Q: The target is the class Ib ribonucleoside-diphosphate reductase assembly flavoprotein NrdI: MLIAYLSLTGNVRSFVKRTGLESVEINYSDPLFEVHESFVLIAPSYDDEITDIVSSFLNYKNNLDYLVGFVGSGNLNFDHNYCFNARDLAQKYDKPLLFTFEFSGTDEDVIYFKKEVKRLASTGIK

The starting minibinder is: MTREEILAKIADHEERIGNLYGPQSLLVFLFSKAMEKVRASGLSEAEKKKEKAEIWAFYSKPGNAAEEQVDKHMEAIAALKAELQ

Modelled complex:
């Protein structure tokens, strides 16, 4: 299971590093590349620009065919719309919102996420 | 160290992480406002893309610096938690 992610403030990148799982960062300036293995997508919820860039990546070539689900990074300053980008993406692409965490996530968040990724890989969910 | 000393050091690291997140919340708000302004502008799509790339580059710099410091605090917390075992 690959982790594809986008990070503005470094919070998502910090979370991904702590998982120790294989990952690829979606670069804002050059977001279009192919993924040829099952992946989860992690995105922060700061602005609609995040949703737009992620959508561009997912619509590129066959990337969407490999998407298992979304993970949201939130900021409590957007309380009524916590993780809105990830929720909107999950709804738009009819994929599950697998998990959410605040800022860079706790150690418990990292442990939980790694268990979920392992569960999804072992059950063959696609 | 005593259990109380370990917990106090953990709490100090957690407070320092919290202090780093406060400025980050303002940056994210300003980032979103800057993006909204470009989206609402009469600029061409090519000019909007250029402006958005500049906004991203500007607002990603402070977060990258904070990331390194947060990672260091998180490592220290993990080591301290291991001492409680």
């Amino acid at each position: 299971m690959l982790i594809a992610y986008l990070s503005l403030t470094g919070n998502v990148r910090s979370f991904v590093k702590r998982t120790g799982l294989e990952s690829v960062e979606i670069n804002y300036s050059d977001p279009l590349f192919e993924v040829h293995e099952s992946f989860v997508l992690i995105a922060p919820s700061y602005d609609d620009e995040i949703t737009d860039i992620v959508s561009s990546f997912l619509n590129y070539k066959n990337n969407l065919d490999y998407l298992v689900g979304f993970v949201g990074s939130g900021n409590l300053n957007f309380d009524h719309n916590y993780c809105f980008n990830a929720r909107d993406l999950a709804q738009k692409y009819d994929k599950p919102l697998l998990f959410t965490f605040e800022f860079s996530g706790t150690d418990e968040d990292v442990i939980y996420f790694k268990k979920e990724v392992k569960r999804l890989a072992s059950t063959g969910i696609k | 160290m005593t259990r109380e000393e370990i917990l106090a050091k953990i709490a100090d690291h957690e407070e320092r992480i919290g202090n780093l997140y406060g400025p980050q919340s303002l940056l994210v708000f300003l980032f979103s406002k800057a993006m909204e302004k470009v989206r609402a502008s009469g600029l061409s799509e090519a000019e909007k893309k250029k402006e958005k790339a500049e906004i991203w580059a500007f607002y990603s710099k402070p977060g990258n610096a904070a990331e390194e410091q947060v990672d260091k605090h998180m490592e220290a917390i993990a080591a301290l938690k291991a001492e409680l075992q």

A: Every structure and outcome here comes from computation, with nothing measured at the bench.

Q: Does K52V leave the binder's affinity intact?

A: No, predicted affinity drops, so the starting design stays the current lead. On the binder's second helix, Lys52 forms a salt bridge with target Glu49. Valine still touches that glutamate but has no charge to pair with it, which probably explains the loss.

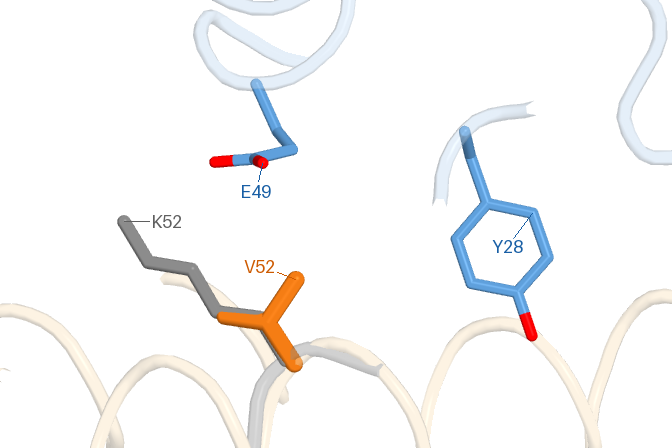
K52V near target Tyr28 and Glu49, with the old side chain gray, the new one orange and target residues blue. Dashes in these pictures mark polar contacts in a single prediction; some don't hold up in repeat predictions, and the text doesn't count them.

Q: With N64Q, would the binder hold the target more firmly?

A: Yes, more firmly in the prediction, and the change is kept. On the second helix, Asn64's hydrogen bond to target Arg13 gives way to glancing contacts with target Leu8, Thr9 and Arg13. The benefit may be indirect: binder Glu67 trades its salt bridge with Arg13 for hydrogen bonds to target Asn11 and Ser14.

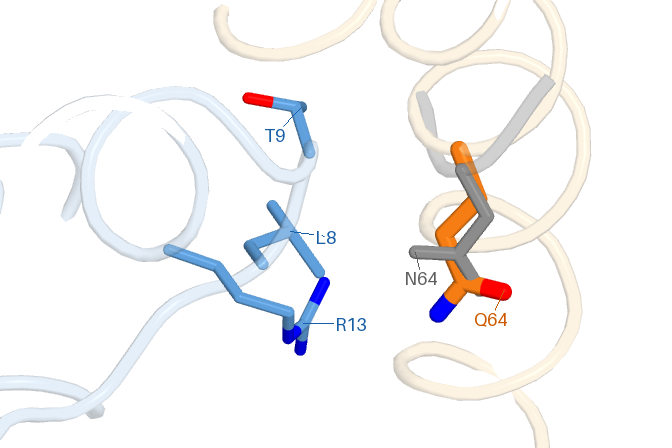
N64Q beside target Leu8, Thr9 and Arg13.

Q: How does V28E alter binding?

A: It erodes predicted binding and is dropped. Val28, on the binder's first helix, rests against target Tyr46. Glutamate keeps that contact and hydrogen-bonds to target Thr9, Asn11 and Asn75, but binder Glu67 loses its bonds to target Asn11 and Ser14. Burying a polar group here may cost more than the new bonds repay.

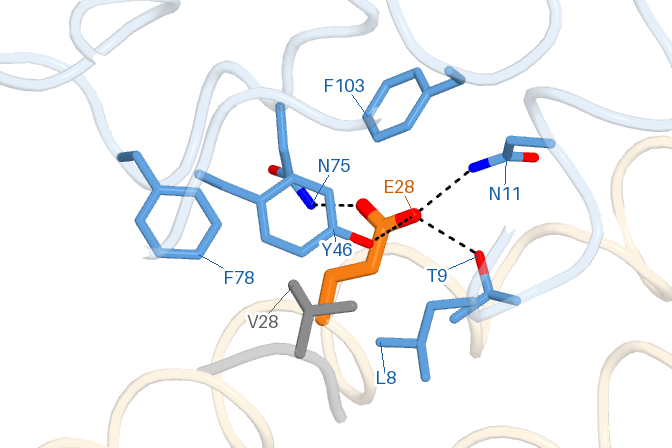
V28E among target Thr9, Asn11, Tyr46 and Asn75.

Q: Is E67Q affinity-enhancing, affinity-reducing or affinity-neutral?

A: Strongly affinity-enhancing, as modelled, and it joins the current lead. Like the glutamate, this second-helix glutamine touches target Gly10 and Ser14 and hydrogen-bonds to Asn11, Ser14 and Ser104. The contacts alone don't explain the gain, though a neutral amide is plausibly easier to bury among uncharged partners.

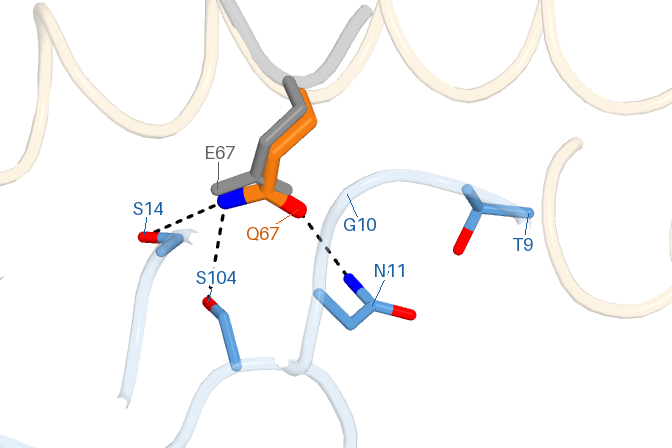
E67Q with target Gly10, Asn11, Ser14 and Ser104.

Q: What happens when the binder carries Y21W?

A: Binding is predicted to deteriorate sharply, so tyrosine stays. On the first helix, Tyr21 lies against target Phe103 and hydrogen-bonds to target Ser104. Tryptophan touches both but lacks the hydroxyl, and the bond disappears, as does the one from binder Gln67 to Ser104. Those losses are the likely cause.

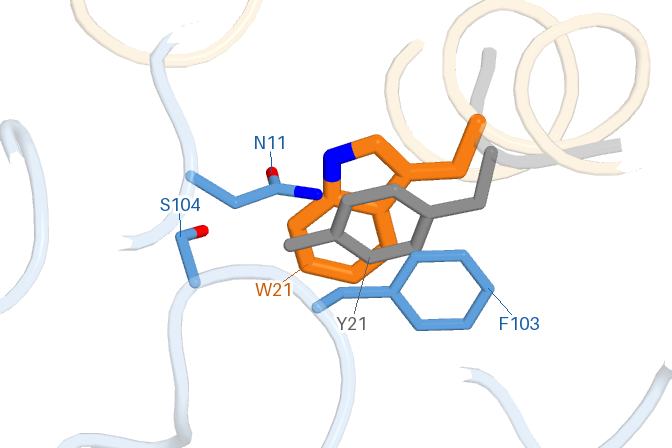
Y21W beside target Asn11, Phe103 and Ser104.

Q: What is your verdict on A34D+G63A: a help, a hindrance or neither?

A: A help to predicted binding, and both carry forward. Binder position 34, on the first helix, makes no lasting target contact either way. On the second, Ala63 sits against target Thr9, which glycine only grazes. Binder Gln64 swaps a hydrogen bond with Thr9's backbone for one with target Leu8's, while binder Gln67 loses its bond to target Ser14. Alanine also favors helices, but this round cannot credit either change alone.

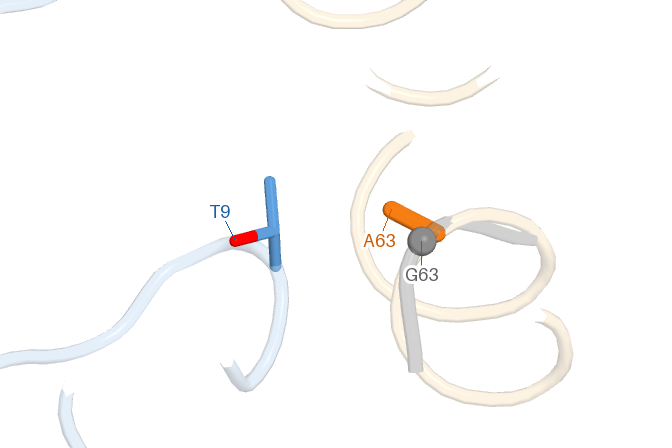
G63A next to target Thr9.

Q: Does affinity stay intact with Q64Y?

A: No, computed affinity falls steeply, and glutamine stays. Tyrosine replaces the hydrogen bond to target Leu8's backbone with one to target Ser7's, and spreads over target Leu8, Thr9, Gly10 and Arg13. Despite the wider contact, a rigid ring may fit this loop less well than a slender amide.

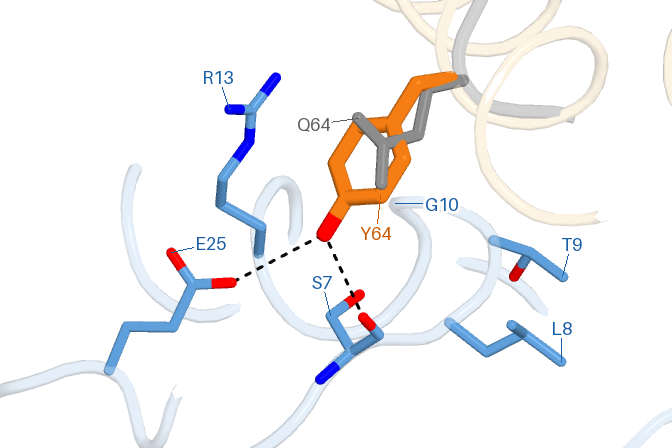
Q64Y along target Ser7, Leu8, Thr9, Gly10 and Arg13.

Q: Would F31H give a firmer hold?

A: No, the predicted hold is far weaker, so the current lead stands. Phe31 on the first helix presses against target Leu8 and Asp47. Histidine keeps the Leu8 contact and hydrogen-bonds to Asp47, while binder Arg39 shifts its salt bridge from Asp47 to target Glu49. The smaller, more polar ring probably covers this patch less well.

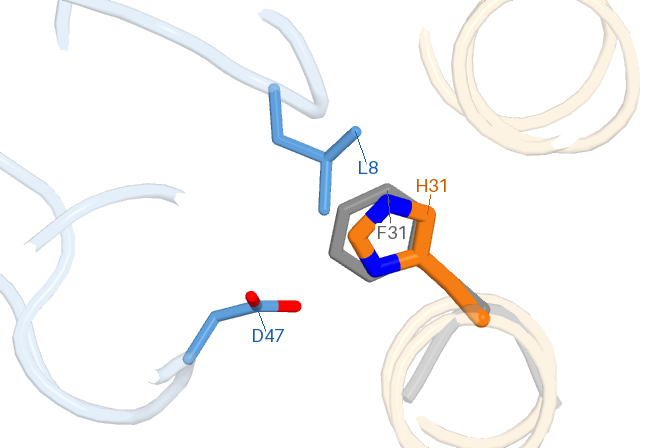
F31H with target Leu8 and Asp47.

Q: Briefly, what does E36Q+K49R do to binding?

A: It leaves predicted binding about as is, and neither change is kept. Gln36 on the first helix removes a negative charge near target Asp47 and only brushes that residue. Arg49 on the second grazes target Tyr28, where lysine has no steady contact. Relieving the repulsion brings no evident benefit in this pairing.

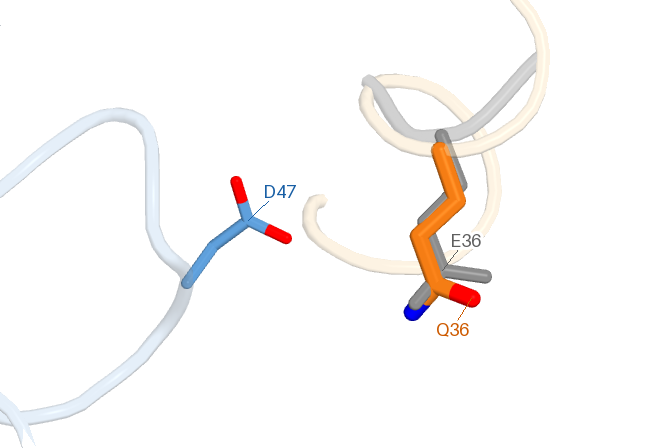
E36Q near target Asp47.

Q: How would you categorise W56I?

A: Affinity-reducing in the prediction, so tryptophan stays. From the second helix, Trp56 spans target Leu6, Leu8, Tyr28 and Ile50. Isoleucine reaches only Tyr28, presumably leaving much of that hydrophobic patch uncovered.

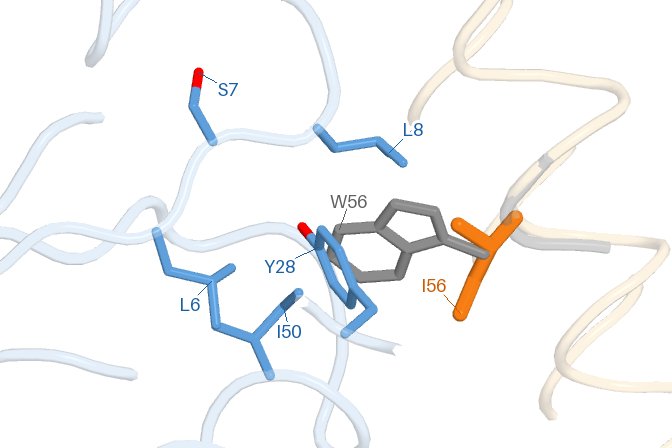
W56I among target Leu6, Leu8, Tyr28 and Ile50.

Q: What becomes of binding with V28F?

A: It is expected to deteriorate greatly, and valine stays. Both side chains contact target Tyr46, but with phenylalanine, binder Ser32 no longer nestles against target Asp47. The larger ring may disturb how the first helix sits.

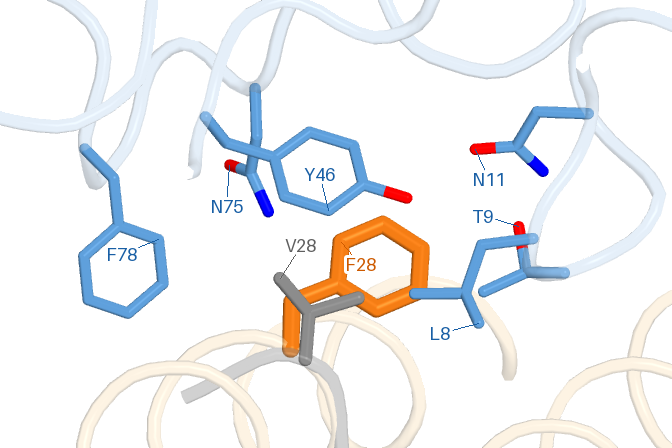
V28F with target Thr9, Tyr46 and Phe78.

Q: Is A63S a help, a hindrance or neither?

A: A large hindrance to modelled binding, so alanine stays. Serine still touches target Thr9, but binder Gln64 loses its hold on target Leu8 and Thr9, and binder Gln67 its hydrogen bond to target Asn11. The added hydroxyl seems to unsettle its neighbors.

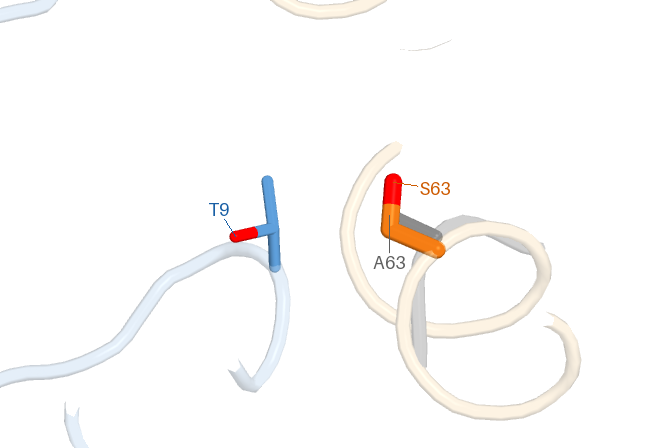
A63S beside target Thr9.

Q: Does V28Q leave affinity intact?

A: No, predicted affinity drops a long way, and the change is discarded. Glutamine keeps valine's contact with target Tyr46, touches target Thr9 and hydrogen-bonds to target Asn11 and Asn75, while binder Tyr21 loses a bond to target Ser104. With glutamate and phenylalanine also faring worse, size looks a likelier common problem than charge.

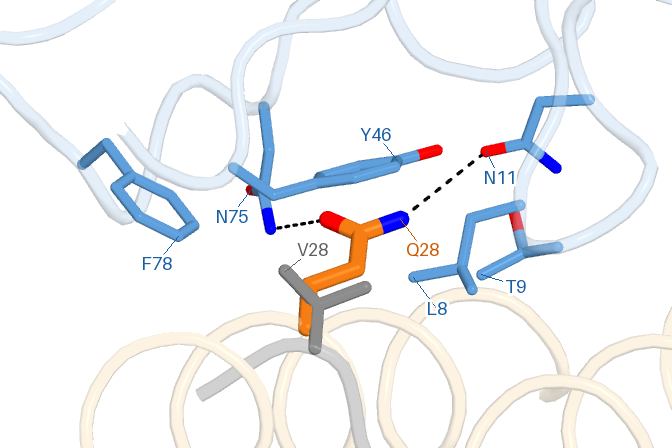
V28Q among target Thr9, Asn11, Tyr46 and Asn75.

Q: Would the binder grip more firmly with M35N?

A: No, about as firmly as before in the prediction, so the current lead is unchanged. Met35 on the first helix lies across target Asp47 and Glu49, which the shorter asparagine hardly reaches. Binder Ala53 gains contact and a backbone hydrogen bond with target Tyr28, perhaps compensating.

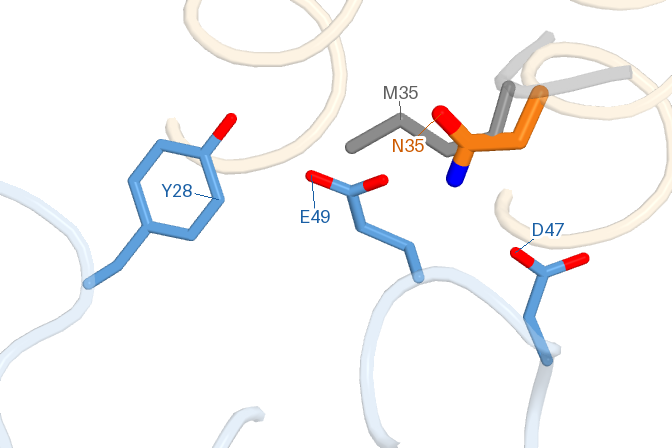
M35N near target Tyr28, Asp47 and Glu49.

Q: In short, how does F31Y affect binding?

A: Computed binding stays about level, and phenylalanine remains. Tyrosine keeps the contacts with target Leu8 and Asp47 and adds a hydrogen bond to Asp47. Binder Ser32 loses its own bond there, while binder Arg39 gains salt bridges to target Glu49 and Asp52. Gains and losses may cancel.

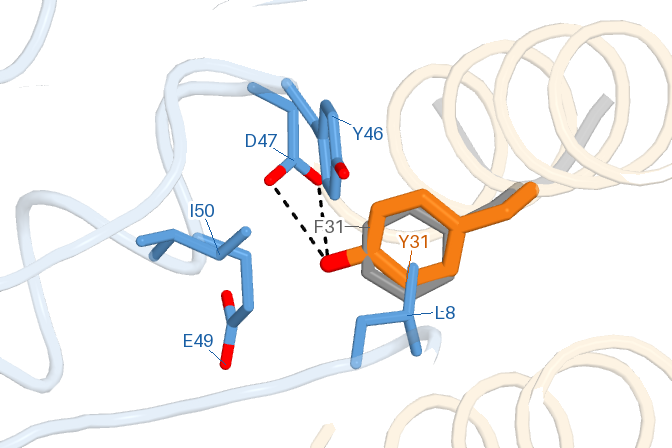
F31Y with target Leu8, Asp47 and Glu49.

Q: Which category fits S25A+V28F: enhancing, reducing or neutral?

A: Strongly affinity-reducing, as predicted, so neither is kept. On the first helix, Ala25 gives up serine's hydrogen bond to target Asn75 and touches target Phe78. Binder Phe28 reaches target Leu8 and Thr9 as well as Tyr46, and binder Tyr21 loses its bond to target Ser104's backbone. V28F alone is already very costly, so this round says little about S25A.

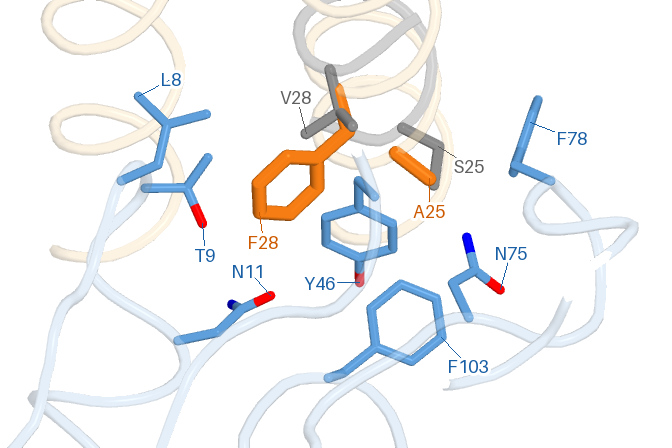
S25A+V28F among target Leu8, Thr9, Tyr46, Asn75 and Phe78.

Q: Which design is best overall?

A: The one carrying A34D+G63A+N64Q+E67Q, predicted to bind far better than the start: MTREEILAKIADHEERIGNLYGPQSLLVFLFSKDMEKVRASGLSEAEKKKEKAEIWAFYSKPAQAAQEQVDKHMEAIAALKAELQ

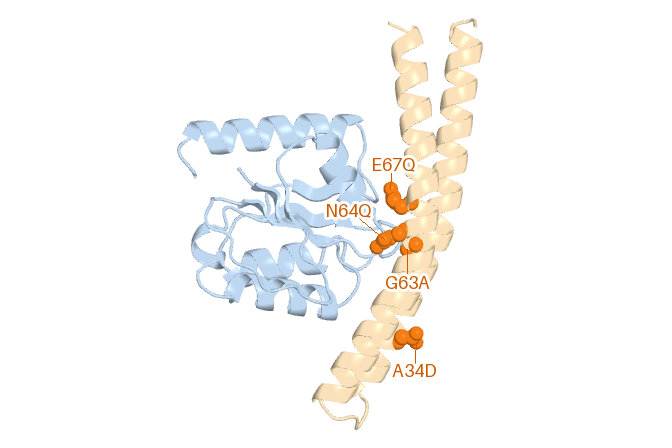
The whole final complex, with the target pale blue, the binder pale orange and side chains that differ from the start as orange spheres.

Q: What does this target want from a binder?

A: On the binder's second helix, the predictions favor alanine at 63 and glutamine at 64 against the target's Leu8 and Thr9 loop. The clearest gain comes from neutral glutamine at 67, bonding to target Asn11 and Ser104. They also favor a broad tryptophan at 56 over the hydrophobic patch and a positive lysine at 52 opposite target Glu49.

On the first helix, they favor tyrosine at 21 for its bond to target Ser104, compact valine at 28 against target Tyr46, and phenylalanine or tyrosine at 31 over target Leu8. Binder positions 35 and 36 appear more tolerant.

They disfavor larger residues at binder position 28, tryptophan at 21, histidine at 31, serine at 63, tyrosine at 64, and shorter aliphatic side chains at 52 and 56. Extra contacts or hydrogen bonds do not by themselves mean better predicted binding, especially when neighboring residues lose theirs.